The target was large ribosomal subunit protein bL21 from Parvibaculum lavamentivorans.

Target sequence: MFAVIRTGGKQYRVAKDDVLEVERNGGEAGDKIDLEVLMLGGEGGTLKVGAPLVDGAKVKAEIVEHTRGPKITIFKKRRRQNYRRKNGHRQDLMLVKILDIAG

Starting minibinder: GSEEERRRRERRVREIAERLREALKKAEVSKSDRKIFQQLIEVMFENADDVAALKTIQEVFMFLVEQSENESPAVKEMKKLLRELKEVLAQ

Nothing here rests on a binding measurement; every structure and every effect was predicted.

The first candidate carried Gln39His, in helix 2 of the binder, where glutamine had lain against target Gly45 and Leu47 and hydrogen-bonded to the Gly45 backbone. Computed binding went down, and the starting design remained the template, the best design so far. Histidine bonded to the backbone of both residues and rested on target Thr46 and Leu47, so the contacts offered no clear reason for the loss.

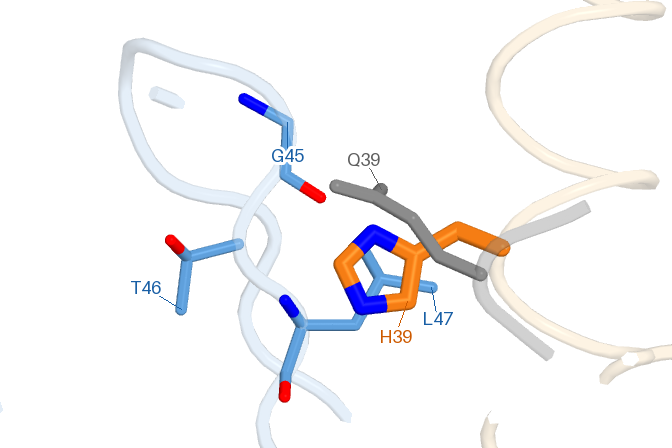
Gln39His beside target Gly45, Thr46 and Leu47, with the old side chain gray, the new one orange and target residues blue. Throughout, dashed lines are the polar contacts of just the one model drawn; the text goes by what most predictions agree on, which may be fewer bonds.

Ala53Phe replaced a helix 3 alanine that only grazed target Gly50 and Ala51. The result was a predicted loss. The ring settled against both and against target Val49, while binder Gln39 stopped packing on target Gly45. Fitting a rigid ring beside this loop may have disturbed the interface elsewhere.

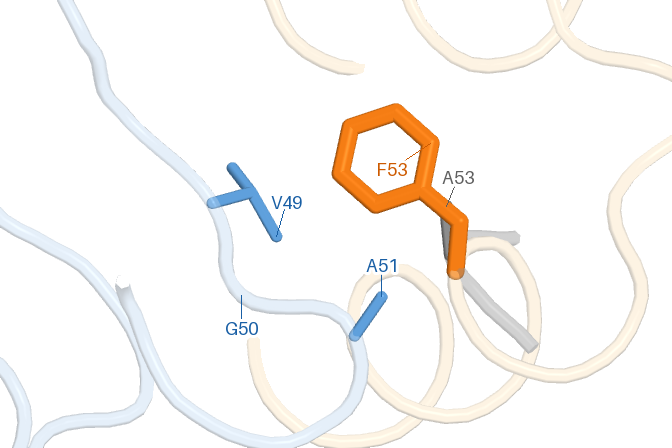
Ala53Phe with target Val49, Gly50 and Ala51.

In Thr56Trp, the original helix 3 threonine had nestled among target Leu38, Val49, Gly50 and Pro52, with a hydrogen bond to the Gly50 backbone. Computed binding fell steeply. The candidate could not be placed reliably on the target, probably because an indole was too large for the threonine's niche.

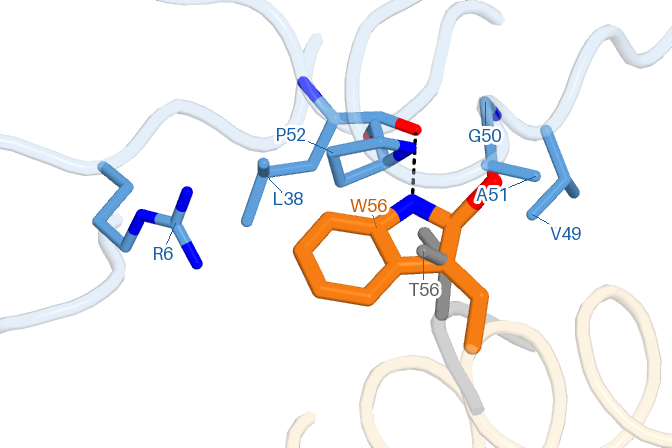
Thr56Trp among target Arg6, Leu38 and Val49 to Pro52.

Gln39Gly removed the binder side chain that had reached target Gly45 and Leu47. Predicted binding was essentially unchanged, and the template was kept. Glycine made only a faint contact with Leu47, which suggested that the glutamine and its hydrogen bond contributed little on balance.

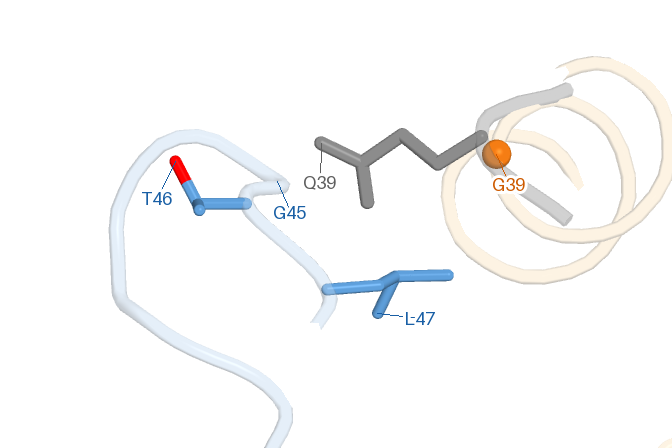
Gln39Gly next to target Gly45, Thr46 and Leu47.

The next replacement, Ala52Met, lengthened a helix 3 residue that had just brushed target Ala51. It brought neither a predicted gain nor a loss. Methionine lay more fully against Ala51, but covering so small a side chain was apparently worth little.

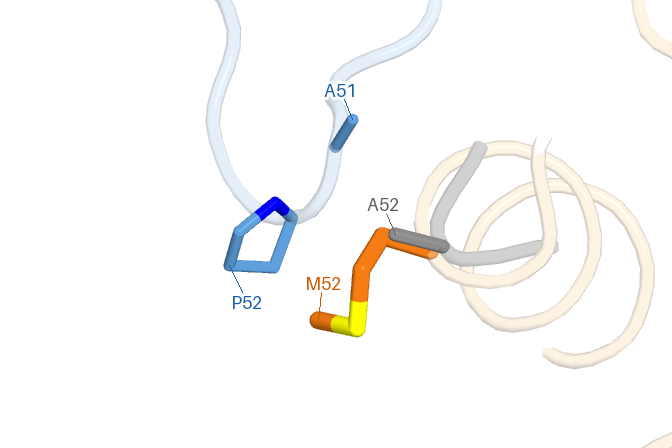
Ala52Met near target Ala51 and Pro52.

Phe63Asp exchanged a helix 3 ring that had spread across the target's strand residues Val4, Gln11, Tyr12 and Arg13. A large predicted loss followed. Aspartate scarcely reached Gln11, and binder Glu59 lost its salt bridge to target Arg6. New packing elsewhere, on target Met39 and Leu47, did not compensate. A short, charged side chain presumably left the strand surface uncovered.

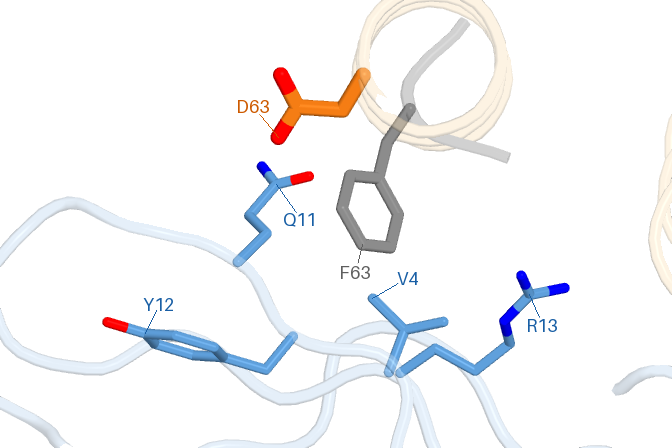
Phe63Asp facing target Val4, Gln11, Tyr12 and Arg13.

Val60Leu added one carbon to a helix 3 side chain seated on target Val4, Leu38 and Met39. Computed binding went down sharply. Leucine kept Val4 and Met39 but traded Leu38 for target Val49, and binder Thr56 came away from both Leu38 and Val49. The site seemed too tight to take a longer residue without displacing its neighbors.

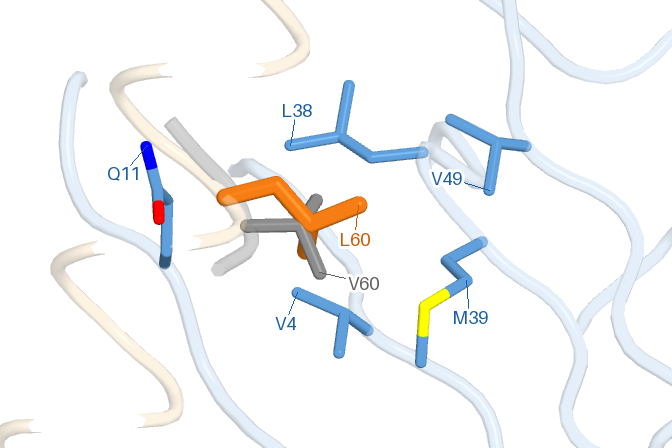
Val60Leu amid target Val4, Gln11, Leu38, Met39 and Val49.

With Lys35His, the change fell on a helix 2 lysine in marginal contact with target Gly45. Computed binding held level. Histidine leaned more closely on that glycine, a contact probably too small to matter, and the starting design was still the template.

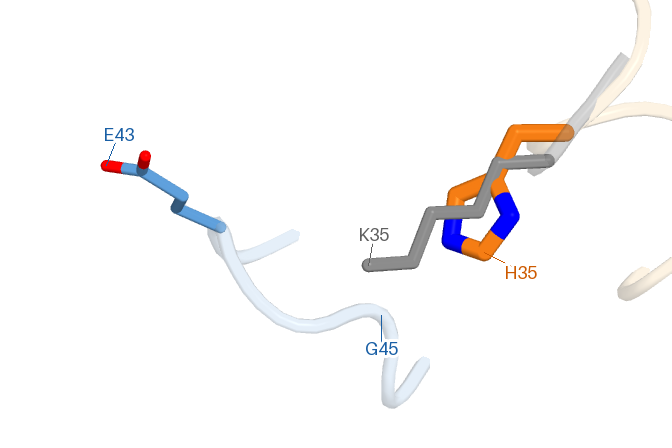
Lys35His alongside target Glu43 and Gly45.

Gln67Glu put a negative charge on a helix 3 residue that had rested against target Arg13. This gave a predicted gain, and the candidate became the template. Glutamate preserved the packing and added a salt bridge to Arg13, while binder Glu59 picked up target Leu38. The likely benefit was a complementary charge delivered with almost no change in shape.

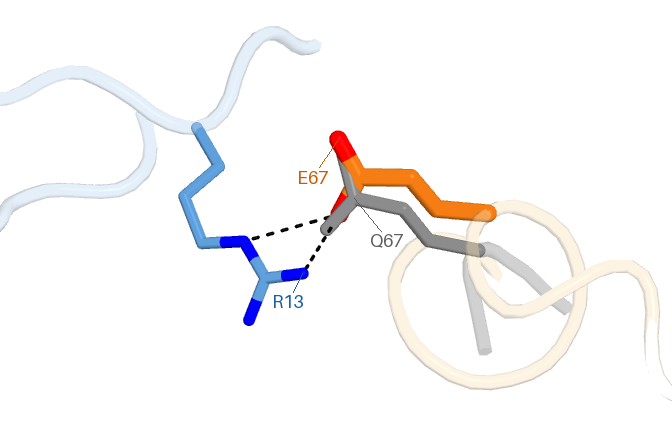
Gln67Glu and target Arg13.

On the Glu67 template, Glu71Asp shortened a binder loop residue that had no lasting contact with the target. No appreciable change in binding was predicted. Aspartate found no steady partner either, as might be expected of a conservative replacement outside the interface.

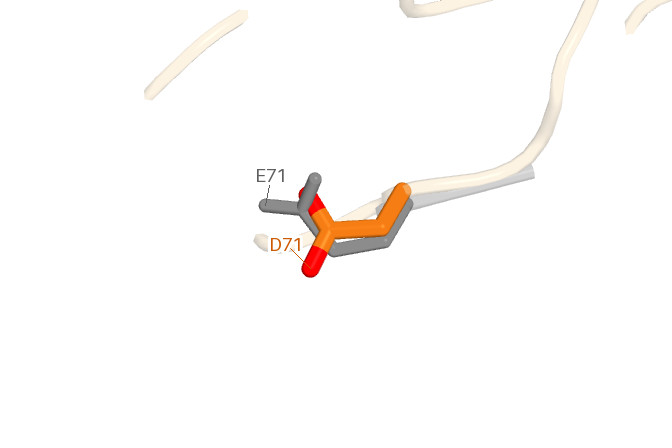
Glu71Asp, with no target residue near enough to show.

Phe63Tyr added a hydroxyl to the binder ring covering target Val4, Gln11, Tyr12 and Arg13. Computed binding stayed about where it was, and phenylalanine was retained. Tyrosine covered the same residues and hydrogen-bonded to the Arg13 backbone. The ring appeared to do the work, with the new bond perhaps only repaying the cost of taking the hydroxyl out of water.

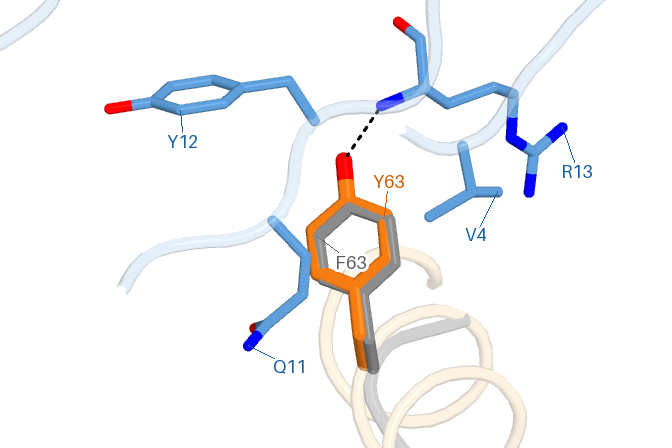
Phe63Tyr over target Val4, Gln11, Tyr12 and Arg13.

Ala53Lys replaced the binder alanine that, in this template, lightly touched target Val49, Gly50 and Ala51. Computed binding went up, so Lys53 joined Glu67 in the template. Lysine touched the same loop just as lightly, while binder Ala52 eased off Ala51 and binder Thr56 lost a hydrogen bond to the backbone of target Pro52. These contacts did not explain the gain. A flexible, charged chain may simply have suited this edge better than alanine or phenylalanine.

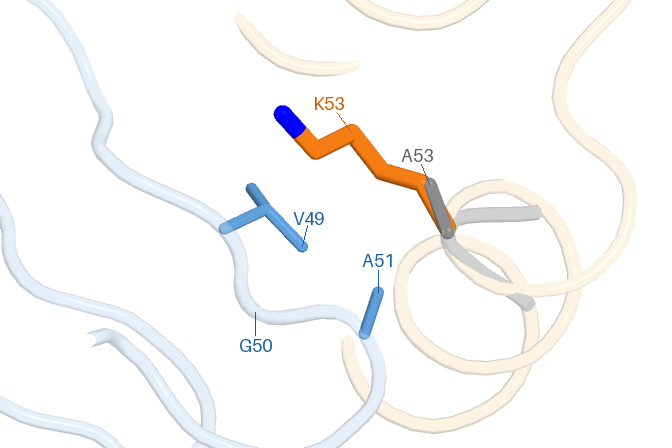
Ala53Lys by target Val49, Gly50 and Ala51.

Ala52Leu placed a branched hydrophobic residue where the binder's alanine had skimmed target Ala51. The prediction showed no real difference in binding. Leucine likewise made only glancing contact, so its extra surface probably went unused.

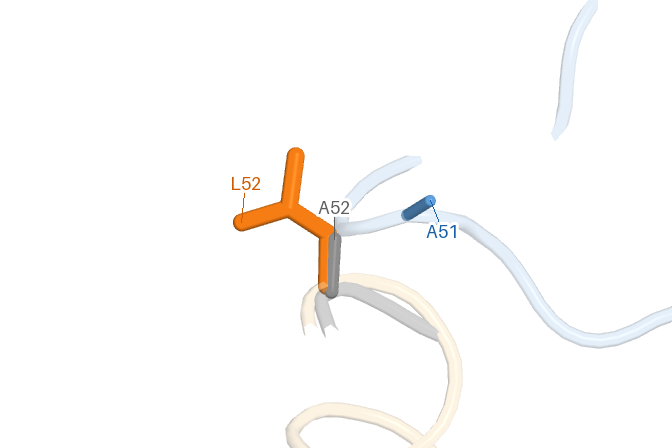
Ala52Leu near target Ala51.

Another candidate, Glu28Asp, altered a binder loop glutamate with no regular partner on the target. It matched the template in computed binding. Aspartate kept the charge and also formed no stable contact, presumably leaving the interface as it was.

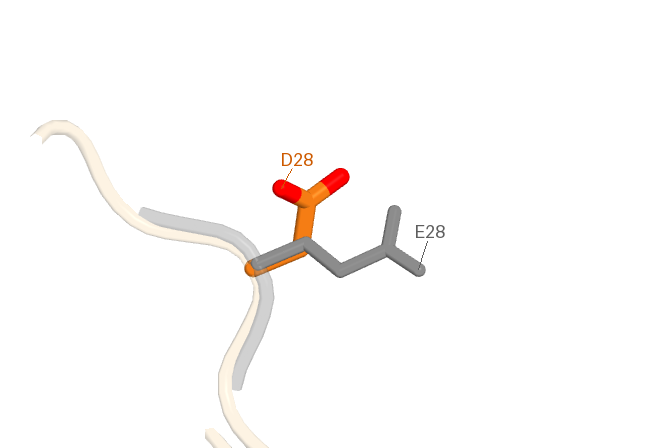
Glu28Asp, with no target residue within drawing distance.

Phe63Ile substituted an aliphatic side chain for the binder ring lying on target Val4, Gln11, Tyr12 and Arg13. The predicted loss was large. Isoleucine held on to Gln11 alone, and binder Glu59 lost both its salt bridge to target Arg6 and its hydrogen bond to Gln11. Taken with the aspartate and tyrosine candidates, this implied that the position needed the breadth of an aromatic ring, and that hydrophobicity alone was insufficient.

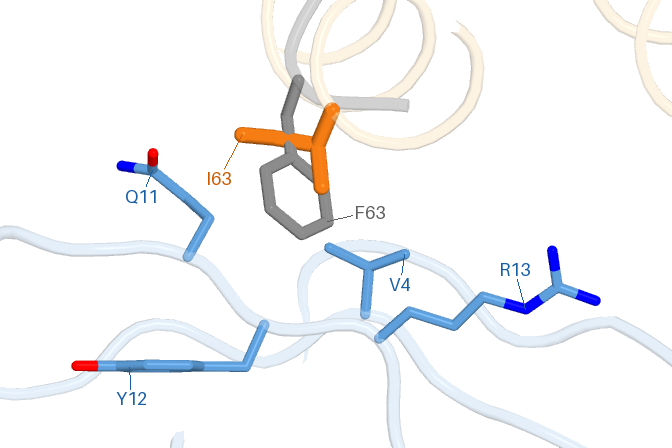
Phe63Ile opposite target Val4, Gln11, Tyr12 and Arg13.

Ala52Glu introduced an acid at the binder position bordering target Ala51. Computed binding was about the same. Glutamate hardly met Ala51, and with methionine and leucine also neutral, the position looked too peripheral for its chemistry to count.

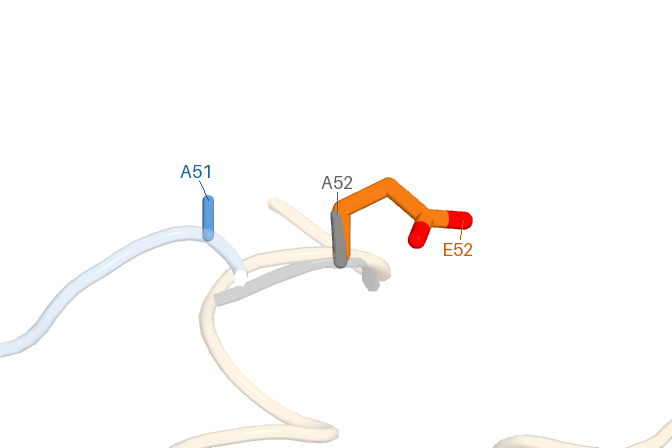
Ala52Glu beside target Ala51.

Leu40Phe enlarged a helix 2 residue that had fitted against target Met39 and Leu47. Computed binding dropped far below the template's. Phenylalanine kept both partners, binder Val43 gained contact with Leu47, and binder Thr56 parted from target Pro52. These modest shifts did not account for the size of the loss, though the ring may have fitted poorly in a space suited to leucine.

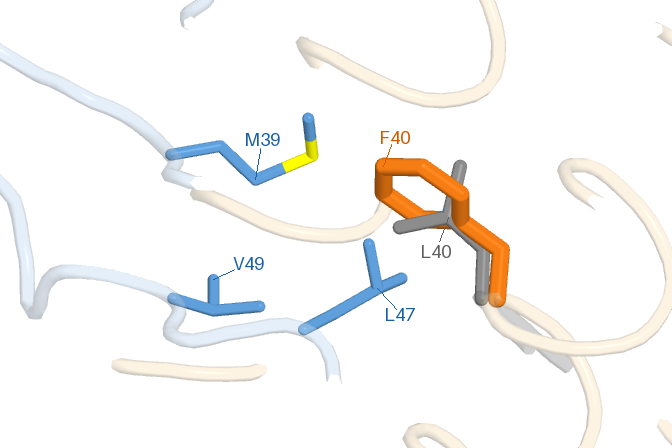
Leu40Phe with target Met39, Leu47 and Val49.

Leu64Phe made the same exchange in helix 3, where leucine had contacted target Val4 and Arg13. It was neutral for predicted binding and was not carried forward. The ring retained both contacts. Binder Val43 and Ala52 gained packing on the target loop spanning Leu47 to Ala51, whereas binder Asp33 lost its salt bridge to Arg13 and binder Thr56 left target Pro52. These changes may have canceled out.

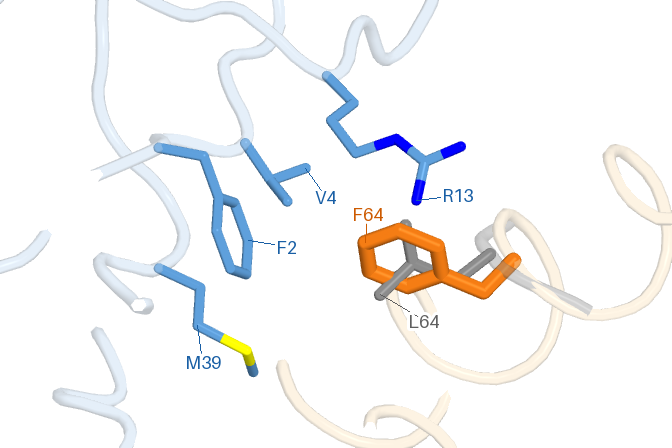
Leu64Phe near target Phe2, Val4, Arg13 and Met39.

Val60Tyr set a large polar ring in place of the binder valine enclosed by target Val4, Leu38 and Met39. A heavy predicted loss resulted. Tyrosine gave up Leu38, reached target Gln11 and hydrogen-bonded to target Arg13, while binder Asp33, Ile36 and Thr56 lost their respective links to target Arg13, Phe2 and Pro52. As with leucine here, excess bulk was the likely cause.

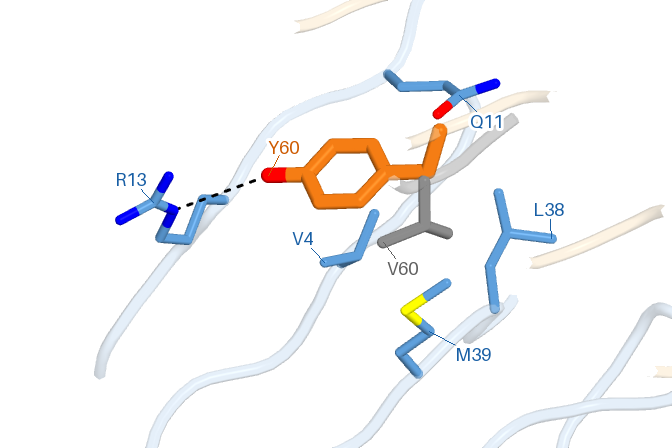
Val60Tyr among target Val4, Gln11, Arg13, Leu38 and Met39.

The best design overall was Ala53Lys+Gln67Glu, which showed a large predicted gain over the start and had a confidently modelled interface.

Final sequence: GSEEERRRRERRVREIAERLREALKKAEVSKSDRKIFQQLIEVMFENADDVAKLKTIQEVFMFLVEESENESPAVKEMKKLLRELKEVLAQ

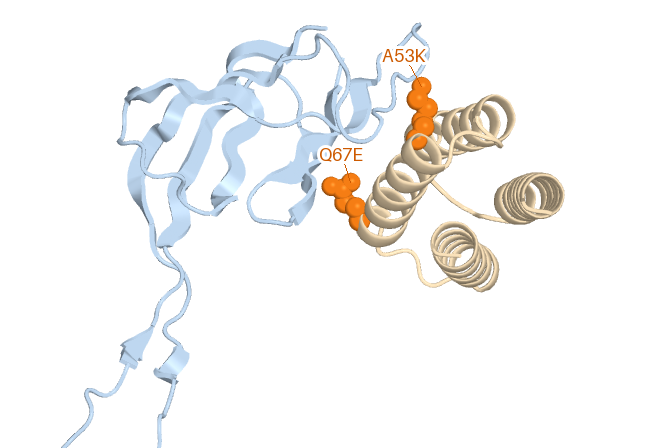
The whole final complex, with the target pale blue, the binder pale orange and the side chains of binder Lys53 and Glu67 as orange spheres.

For this target, the predictions favored a binder whose helix 3 fitted closely against the strands and the adjoining loop. That meant a compact Thr56 against target Leu38 and Val49 to Pro52, a small hydrophobic Val60 on target Val4, Leu38 and Met39, and phenylalanine or tyrosine at position 63 across target Val4 and Gln11 to Arg13. From helix 2, aliphatic Leu40 covered target Met39 and Leu47, and Ile36, which was never varied, covered target Phe2.

Around this core, binder acids met the target's arginines. Glu67 was preferred to glutamine beside target Arg13, while Asp33 and Glu59 paired with target Arg13 and Arg6, respectively, but were not themselves replaced. Lysine was favored at binder position 53 for unclear reasons, and positions 28, 35, 52, 64 and 71 tolerated what was tried. The predictions argued against extra bulk at binder positions 40, 56 and 60, phenylalanine at 53, histidine at 39, and giving up the aromatic ring at 63.